The target was a helix-turn-helix domain-containing protein from Actinomycetes.

Target sequence: MSTTPTDVDLLDVDQAAKRLGTKPRFVRRLISERRIRFYRVGKFVRFHPDDLSAYIRQGQVDPIRPVARHQRGTTIYV

Starting minibinder sequence: SMYLAAVKARALAYIDRIWEIEDKGGKLNRGEIKSADEINSFLIVNIRGIRQAQSEEEAEAILERVRAILQ

The two are predicted to dock like this:
């Protein structure tokens, strides 16, 4: 289970970019397009690590497994 | 109105310009803003403000705050 929100440090734009493996410009674009949740803490903008992880998962592309587990079409093996 | 939309567009263009200068390590009139974290936070708050502004007075105040960073 995840930790509570009060157990983690919030991240700034630069730290969020590092977590995403991108540049600060990309994070600023996400904010401008309202594609990621953020928080106002006084005059500062902060990100919760769980929200960054959620963003990463939205971009997930599953591999096509080769050989014994790969099949044409839409069939998925467990 | 056309005027309100024009003020909003100008403010957003200044914000884009500020970030472009910041990304290249250029010089900005920071005043009391001391760090990249502060400038990013300031600009993000003003983007939200300009999108929500419904009066020319609100939009003009945002424009002036943002313009001051460039000069």
């Amino acid at each position: 289970m995840s930790t509570t929100p009060t157990d983690v440090d919030l991240l700034d734009v630069d730290q969020a970019a590092k977590r995403l493996g991108t540049k600060p410009r990309f994070v600023r674009r996400l904010i401008s397009e309202r594609r990621i949740r953020f928080y106002r803490v006084g005059k500062f903008v902060r990100f919760h690590p769980d929200d960054l992880s959620a963003y990463i998962r939205q971009g997930q592309v599953d591999p096509i497994r080769p050989v014994a587990r790969h099949q044409r079409g839409t069939t998925i093996y467990v | 109105s056309m005027y309100l939309a024009a003020v909003k567009a100008r403010a957003l263009a200044y914000i884009d310009r500020i970030w472009e200068i910041e990304d290249k390590g250029g010089k900005l009139n920071r005043g009391e803003i001391k760090s990249a974290d502060e400038i990013n936070s300031f600009l993000i708050v003003n983007i939200r403000g300009i999108r929500q502004a419904q009066s020319e007075e609100e939009a003009e105040a945002i424009l002036e705050r943002v313009r001051a960073i460039l000069q």

All structures and binding outcomes here were computed, and none was checked by experiment.

Round 1 changed the binder's D to V at position 23, in helix 1, and E to Y at position 38, in helix 2. Predicted affinity was lower. Neither this variant nor the starting design could be placed reliably on the target, so no contacts explained the difference. The starting design remained the parent, the design on which the next variant was built.

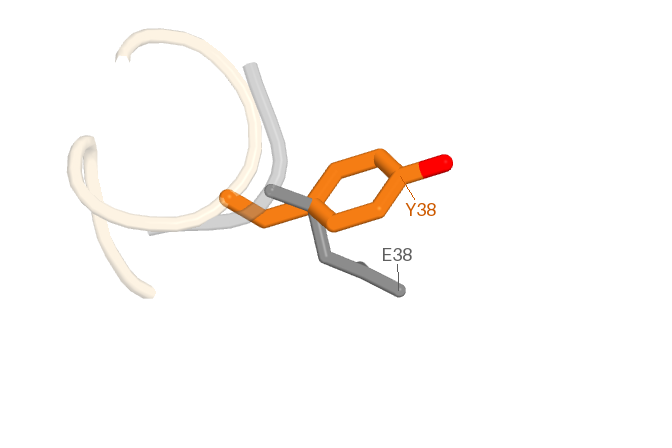
E to Y at position 38, with the old binder laid onto the new pose, the old side chain gray and the new one orange; target residues, blue in close-ups, are too distant to appear here. Each close-up shows one of several predicted models, with close polar atoms joined by dashes; the text goes by what most predictions agree on, which may be fewer bonds.

Round 2 replaced R with Q at position 48, in helix 2, and was predicted to improve binding. The binder now took up a well-defined position, with Q48 hydrogen bonding to target R40. The old arginine had probably been repelled by that positive side chain, whereas a neutral amide could accept a hydrogen bond from it. This variant became the parent.

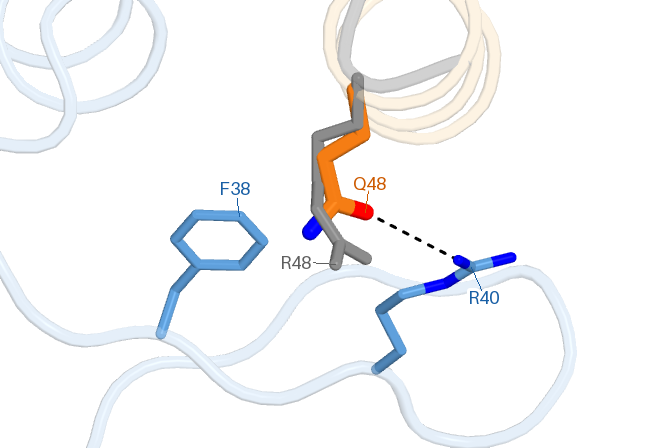
R to Q at position 48, with target F38 and R40.

In round 3, D to A at position 23 came with A to L at position 36, and the pair ranked worse. In the parent, D23 formed salt bridges with target R25 and R28, while A36 only grazed target D14. The variant had no dependable placement. Losing the acid beside two arginines was a plausible cause, although the larger leucine could also have contributed.

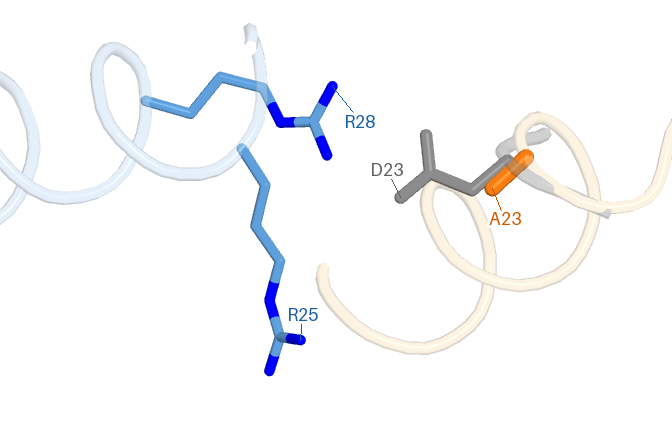
D to A at position 23, with target R25 and R28.

Round 4, R to E at position 51 in helix 2, was expected to enhance affinity. The binder's R51 had hydrogen bonded to the backbone of target S32, but it also held a positive charge close to target R34. Glutamate formed a salt bridge with R34 instead, which suggested that relieving the repulsion was worth more than the backbone bond. The replacement was carried forward.

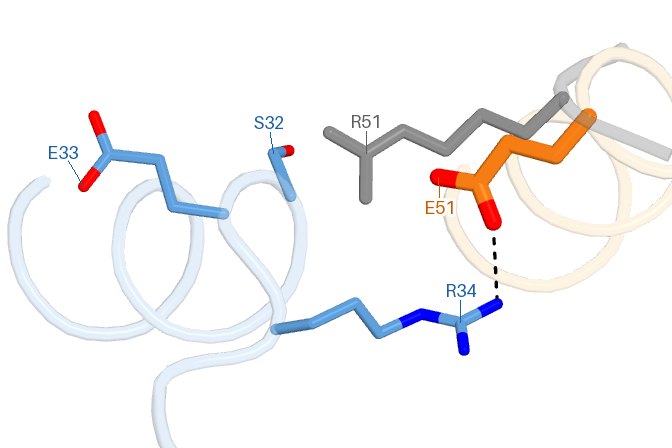
R to E at position 51, with target S32, E33 and R34.

Round 5 changed G to D at position 49, also in helix 2, and predicted affinity was higher. Glycine had made no lasting contact, while aspartate formed a salt bridge with target R40. The added charge pair apparently outweighed the loss of packing between binder Q48 and target F38. The parent now carried Q48, D49 and E51.

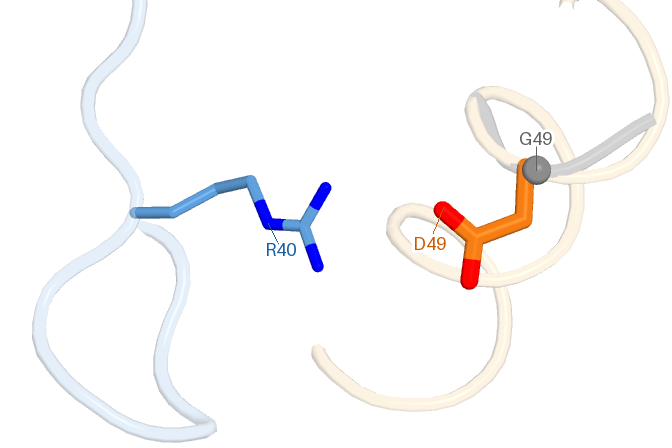
G to D at position 49, with target R40.

With E to Q at position 51, round 6 left predicted affinity about the same. The salt bridge to target R34 gave way to a hydrogen bond with the backbone of target S32, and binder I47 gained packing against S32. Since a neutral residue did about as well as the acid, the gain in round 4 may have come mostly from removing arginine. The parent kept E51.

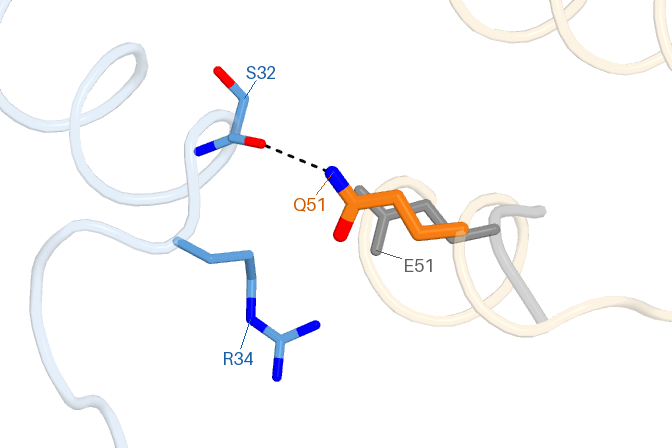
E to Q at position 51, with target S32 and R34.

Round 7 changed D to N at position 37, in helix 2, and ranked far worse. The parent's D37 lay against target D12 and F44 and formed a salt bridge with target R46. Asparagine kept nearly the same shape and removed the like charge beside D12, yet the binder could no longer be placed with confidence. The attraction to R46 seemed to matter much more than that repulsion.

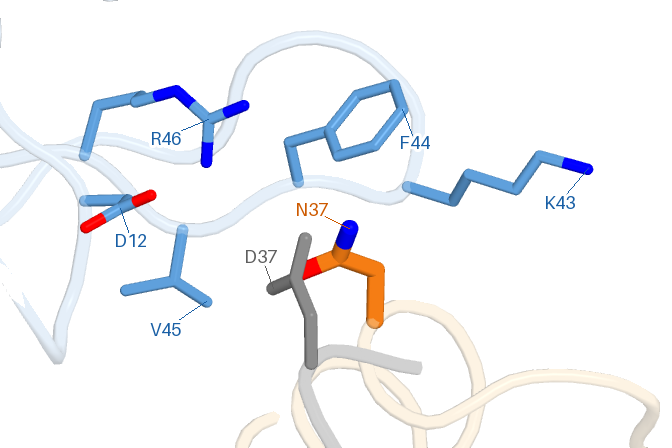
D to N at position 37, with target D12, F44 and R46 among the residues drawn.

Round 8 combined S to W at position 41 with Q to E at position 48 and was predicted to impair binding severely. In the parent's helix 2, S41 nestled against target strand residues F44 and V45 and hydrogen bonded to the V45 backbone, while Q48 bonded to target R40. No reliable complex emerged for the variant. Tryptophan was probably too bulky for the serine's place, but the two replacements were not tested separately.

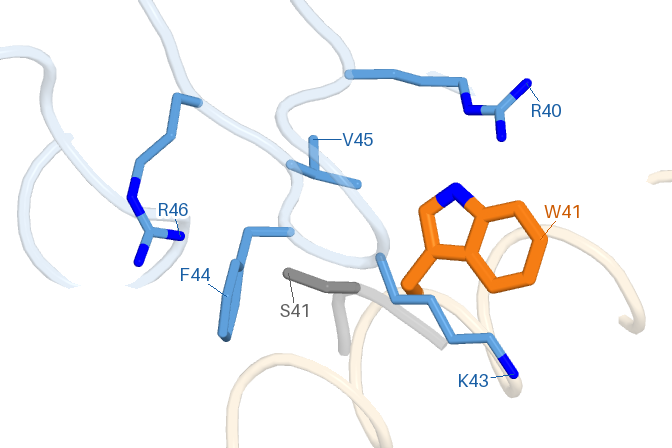
S to W at position 41, with target F44, V45 and their neighbours.

In round 9, D to L at position 37 gave a much lower predicted affinity, and the binding position became uncertain. Leucine could in principle have packed against target F44, as aspartate had, but it offered no charge to pair with target R46.

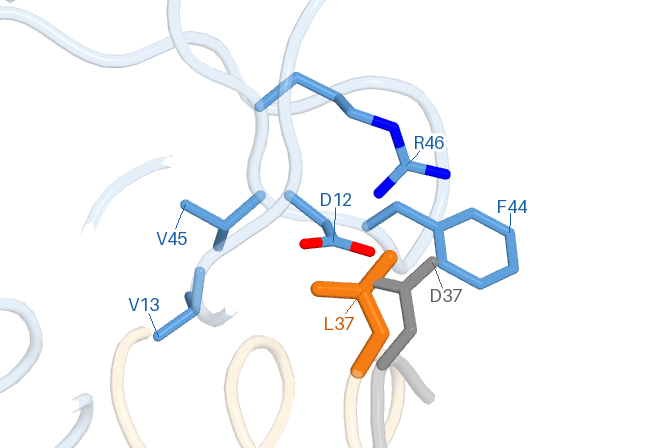
D to L at position 37, with target D12, V13, F44, V45 and R46.

Round 10 replaced E with L at position 38 and ranked about level with the parent. Glutamate had formed a salt bridge with target K43 and rested against target F44, and leucine packed against both. Nonpolar contact with the lysine's long side chain may have made up for the lost charge pair. The parent retained E38.

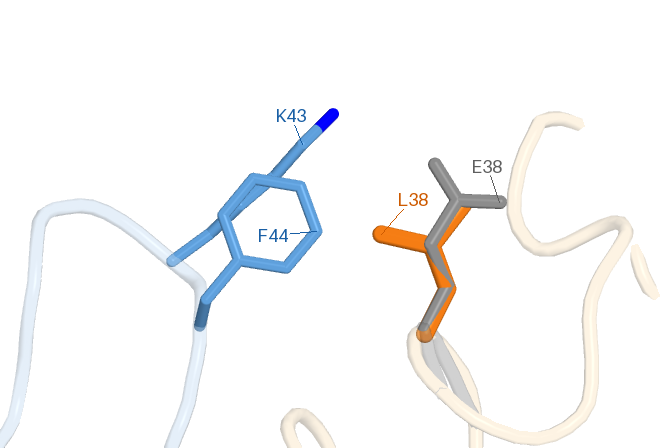
E to L at position 38, with target K43 and F44.

Round 11, E to R at position 38, was expected to reduce affinity sharply. Arginine still touched target F44, and binder I47 gained contact with target S32, but the salt bridge to target K43 became a close approach of two positive charges. Taken with round 10, this suggested that the position could do without a negative charge but tolerated a positive one poorly.

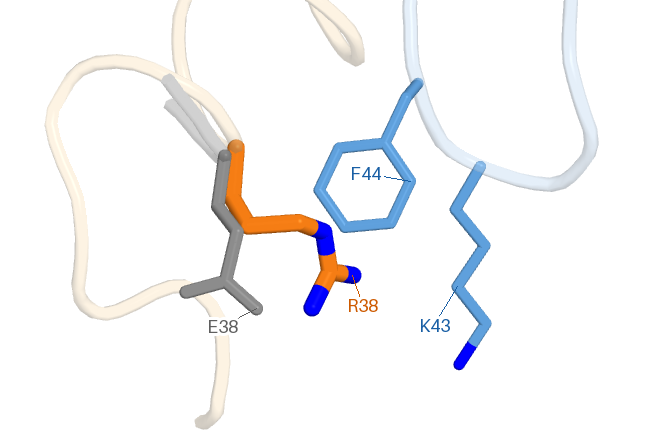
E to R at position 38, with target K43 and F44.

Round 12 paired D to F at position 37 with E to N at position 51. The variant ranked far worse and had no trustworthy placement. It lacked the acids that had paired with target R46 and R34. The earlier single replacements pointed to position 37 as the likelier cause, since an amide had been tolerated at position 51.

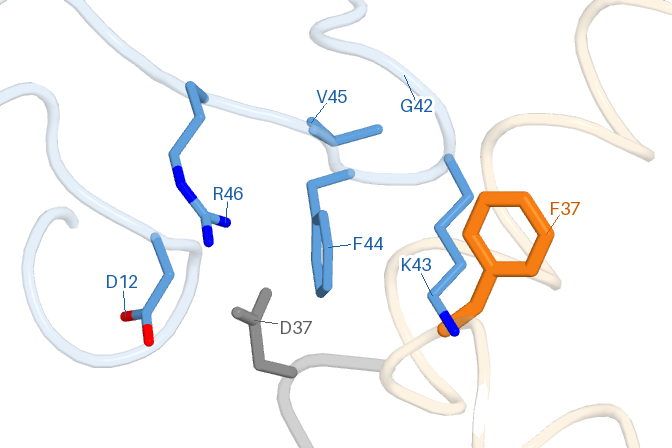
D to F at position 37, with the variant laid onto the parent's pose near target D12, F44 and R46.

Round 13 changed D to K at position 37, and predicted affinity was far lower. The complex was too uncertain for contacts to be read. In the parent's arrangement lysine might have attracted target D12, but it would also have faced target R46, the aspartate's former partner, with a like charge.

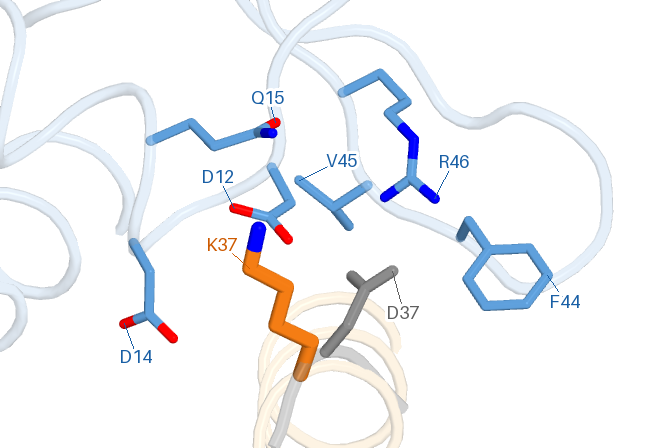
D to K at position 37, with the variant laid onto the parent's pose near target D12, D14, F44 and R46.

In round 14, W to D at position 19 and N to Q at position 40 were together predicted to impair binding greatly. W19, in binder helix 1, had lain against target R28, whereas D19 packed against target R25 and formed salt bridges with both arginines. In helix 2, Q40 kept the asparagine's contact with target V13 and added packing and a hydrogen bond to R28. Binder L43 and I44 also met R28, while binder D23 switched its salt bridge from R28 to R25. These added contacts did not explain the drop, though the broad tryptophan ring may have covered the arginine in a way that polar contacts could not replace.

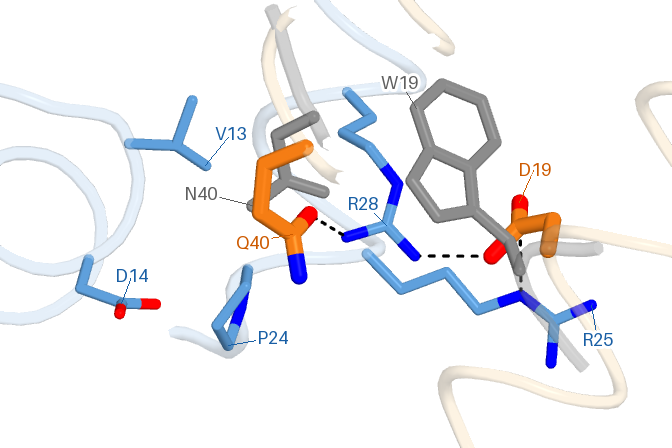
W to D at position 19 and N to Q at position 40, with target V13, D14, P24, R25 and R28.

Round 15 changed D to E at position 37 and E to D at position 51, and it ranked far worse. Both binder positions kept the charge that had paired them with target R46 and R34, yet no convincing complex formed. Side-chain length may therefore have mattered at position 37 as well as charge, although neither replacement was tried alone.

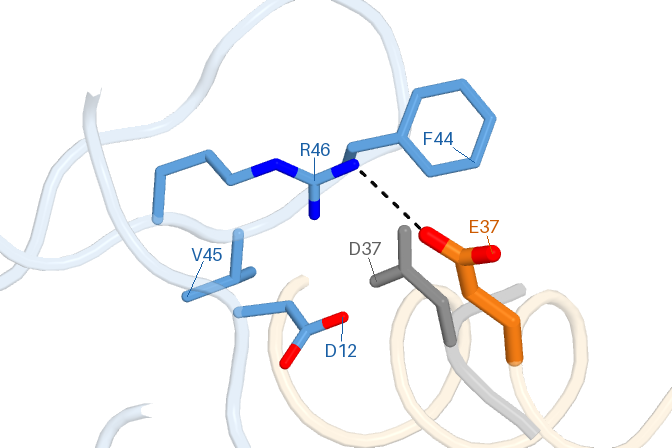
D to E at position 37, with target D12, F44, V45 and R46.

Round 16 combined I to L at position 39 with E to D at position 51, and predicted affinity was higher. Position 39, in helix 2, made no persistent target contact before or after, and D51 preserved the salt bridge with target R34. Binder Q48 regained its packing against target F38, while binder D37 stopped packing against target D12 and binder D49 lost its salt bridge with target R40. The helix may have settled a little differently, but the gain could not be assigned to either replacement. Both passed into the new parent.

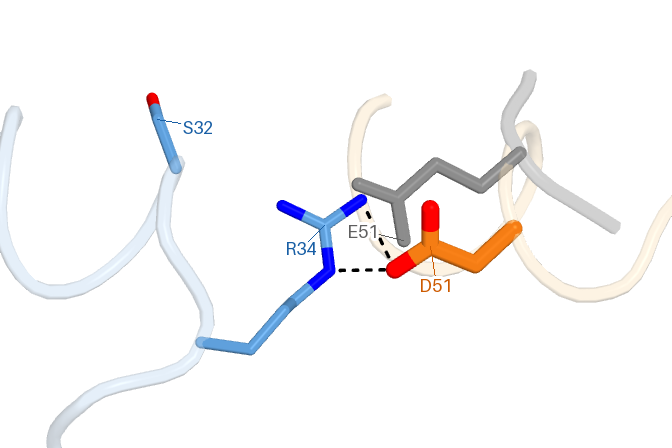
E to D at position 51, with target S32 and R34.

Round 17, D to G at position 23 with I to L at position 44, was expected to reduce affinity substantially. Glycine lost the salt bridge to target R28 and made no stable contact in its place. In binder helix 2, I44 had packed against target I31, F38 and V45; leucine kept I31 and V45 but exchanged F38 for R28. Binder I47 gained contact with target S32, and binder N40 lost contact with target V13. The missing charge, glycine's tendency to loosen a helix and the altered hydrophobic fit could each have contributed.

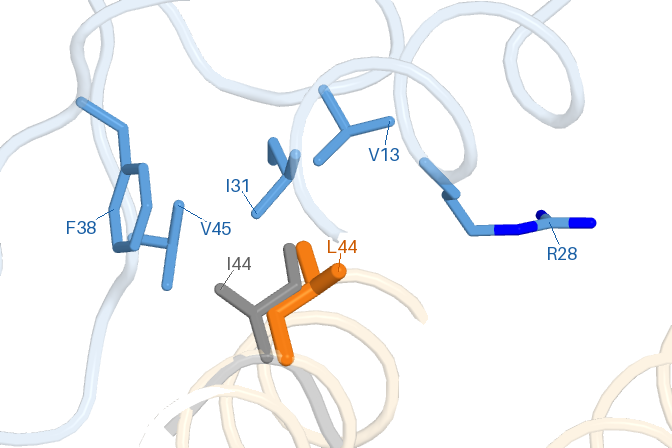
I to L at position 44, with target V13, R28, I31, F38 and V45.

Round 18 replaced S with H at position 41 and ranked far worse, leaving the binder without a reliable placement. Serine had fitted against target F44 and V45 while hydrogen bonding to the V45 backbone. As with tryptophan in round 8, a ring was probably too large for so close an approach to the strand.

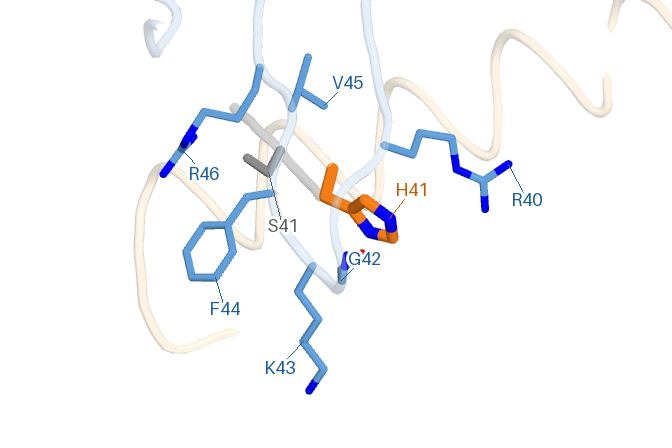
S to H at position 41, with target F44, V45 and their neighbours.

The best design overall came from round 16 and ranked far better than the start. It carried I to L at position 39, R to Q at position 48, G to D at position 49 and R to D at position 51, and its interface was modelled with confidence.

Final sequence: SMYLAAVKARALAYIDRIWEIEDKGGKLNRGEIKSADELNSFLIVNIQDIDQAQSEEEAEAILERVRAILQ

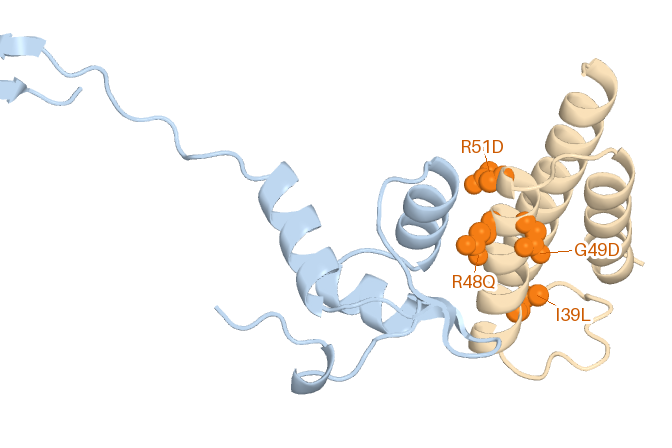
The whole final complex, with the target pale blue, the binder pale orange and side chains that differ from the start as orange spheres.

The predictions favored a binder that met this arginine-rich surface with acidic and neutral side chains, mostly from helix 2. The clearest preferences were aspartate at position 37, paired with target R46, and a small serine at position 41, bonded to the target's V45 backbone. Glutamine at position 48 suited target R40, an acid or glutamine at position 51 suited the area around target R34, and glutamate or leucine at position 38 suited target K43 and F44. The best design also kept W19 and D23 against target R28, N40 against target V13, and I44 against target I31, F38 and V45, though these binder residues were only ever replaced in double variants. The predictions disfavored arginine at binder positions 38, 48 and 51, bulky rings at position 41, and every tested departure from aspartate at position 37.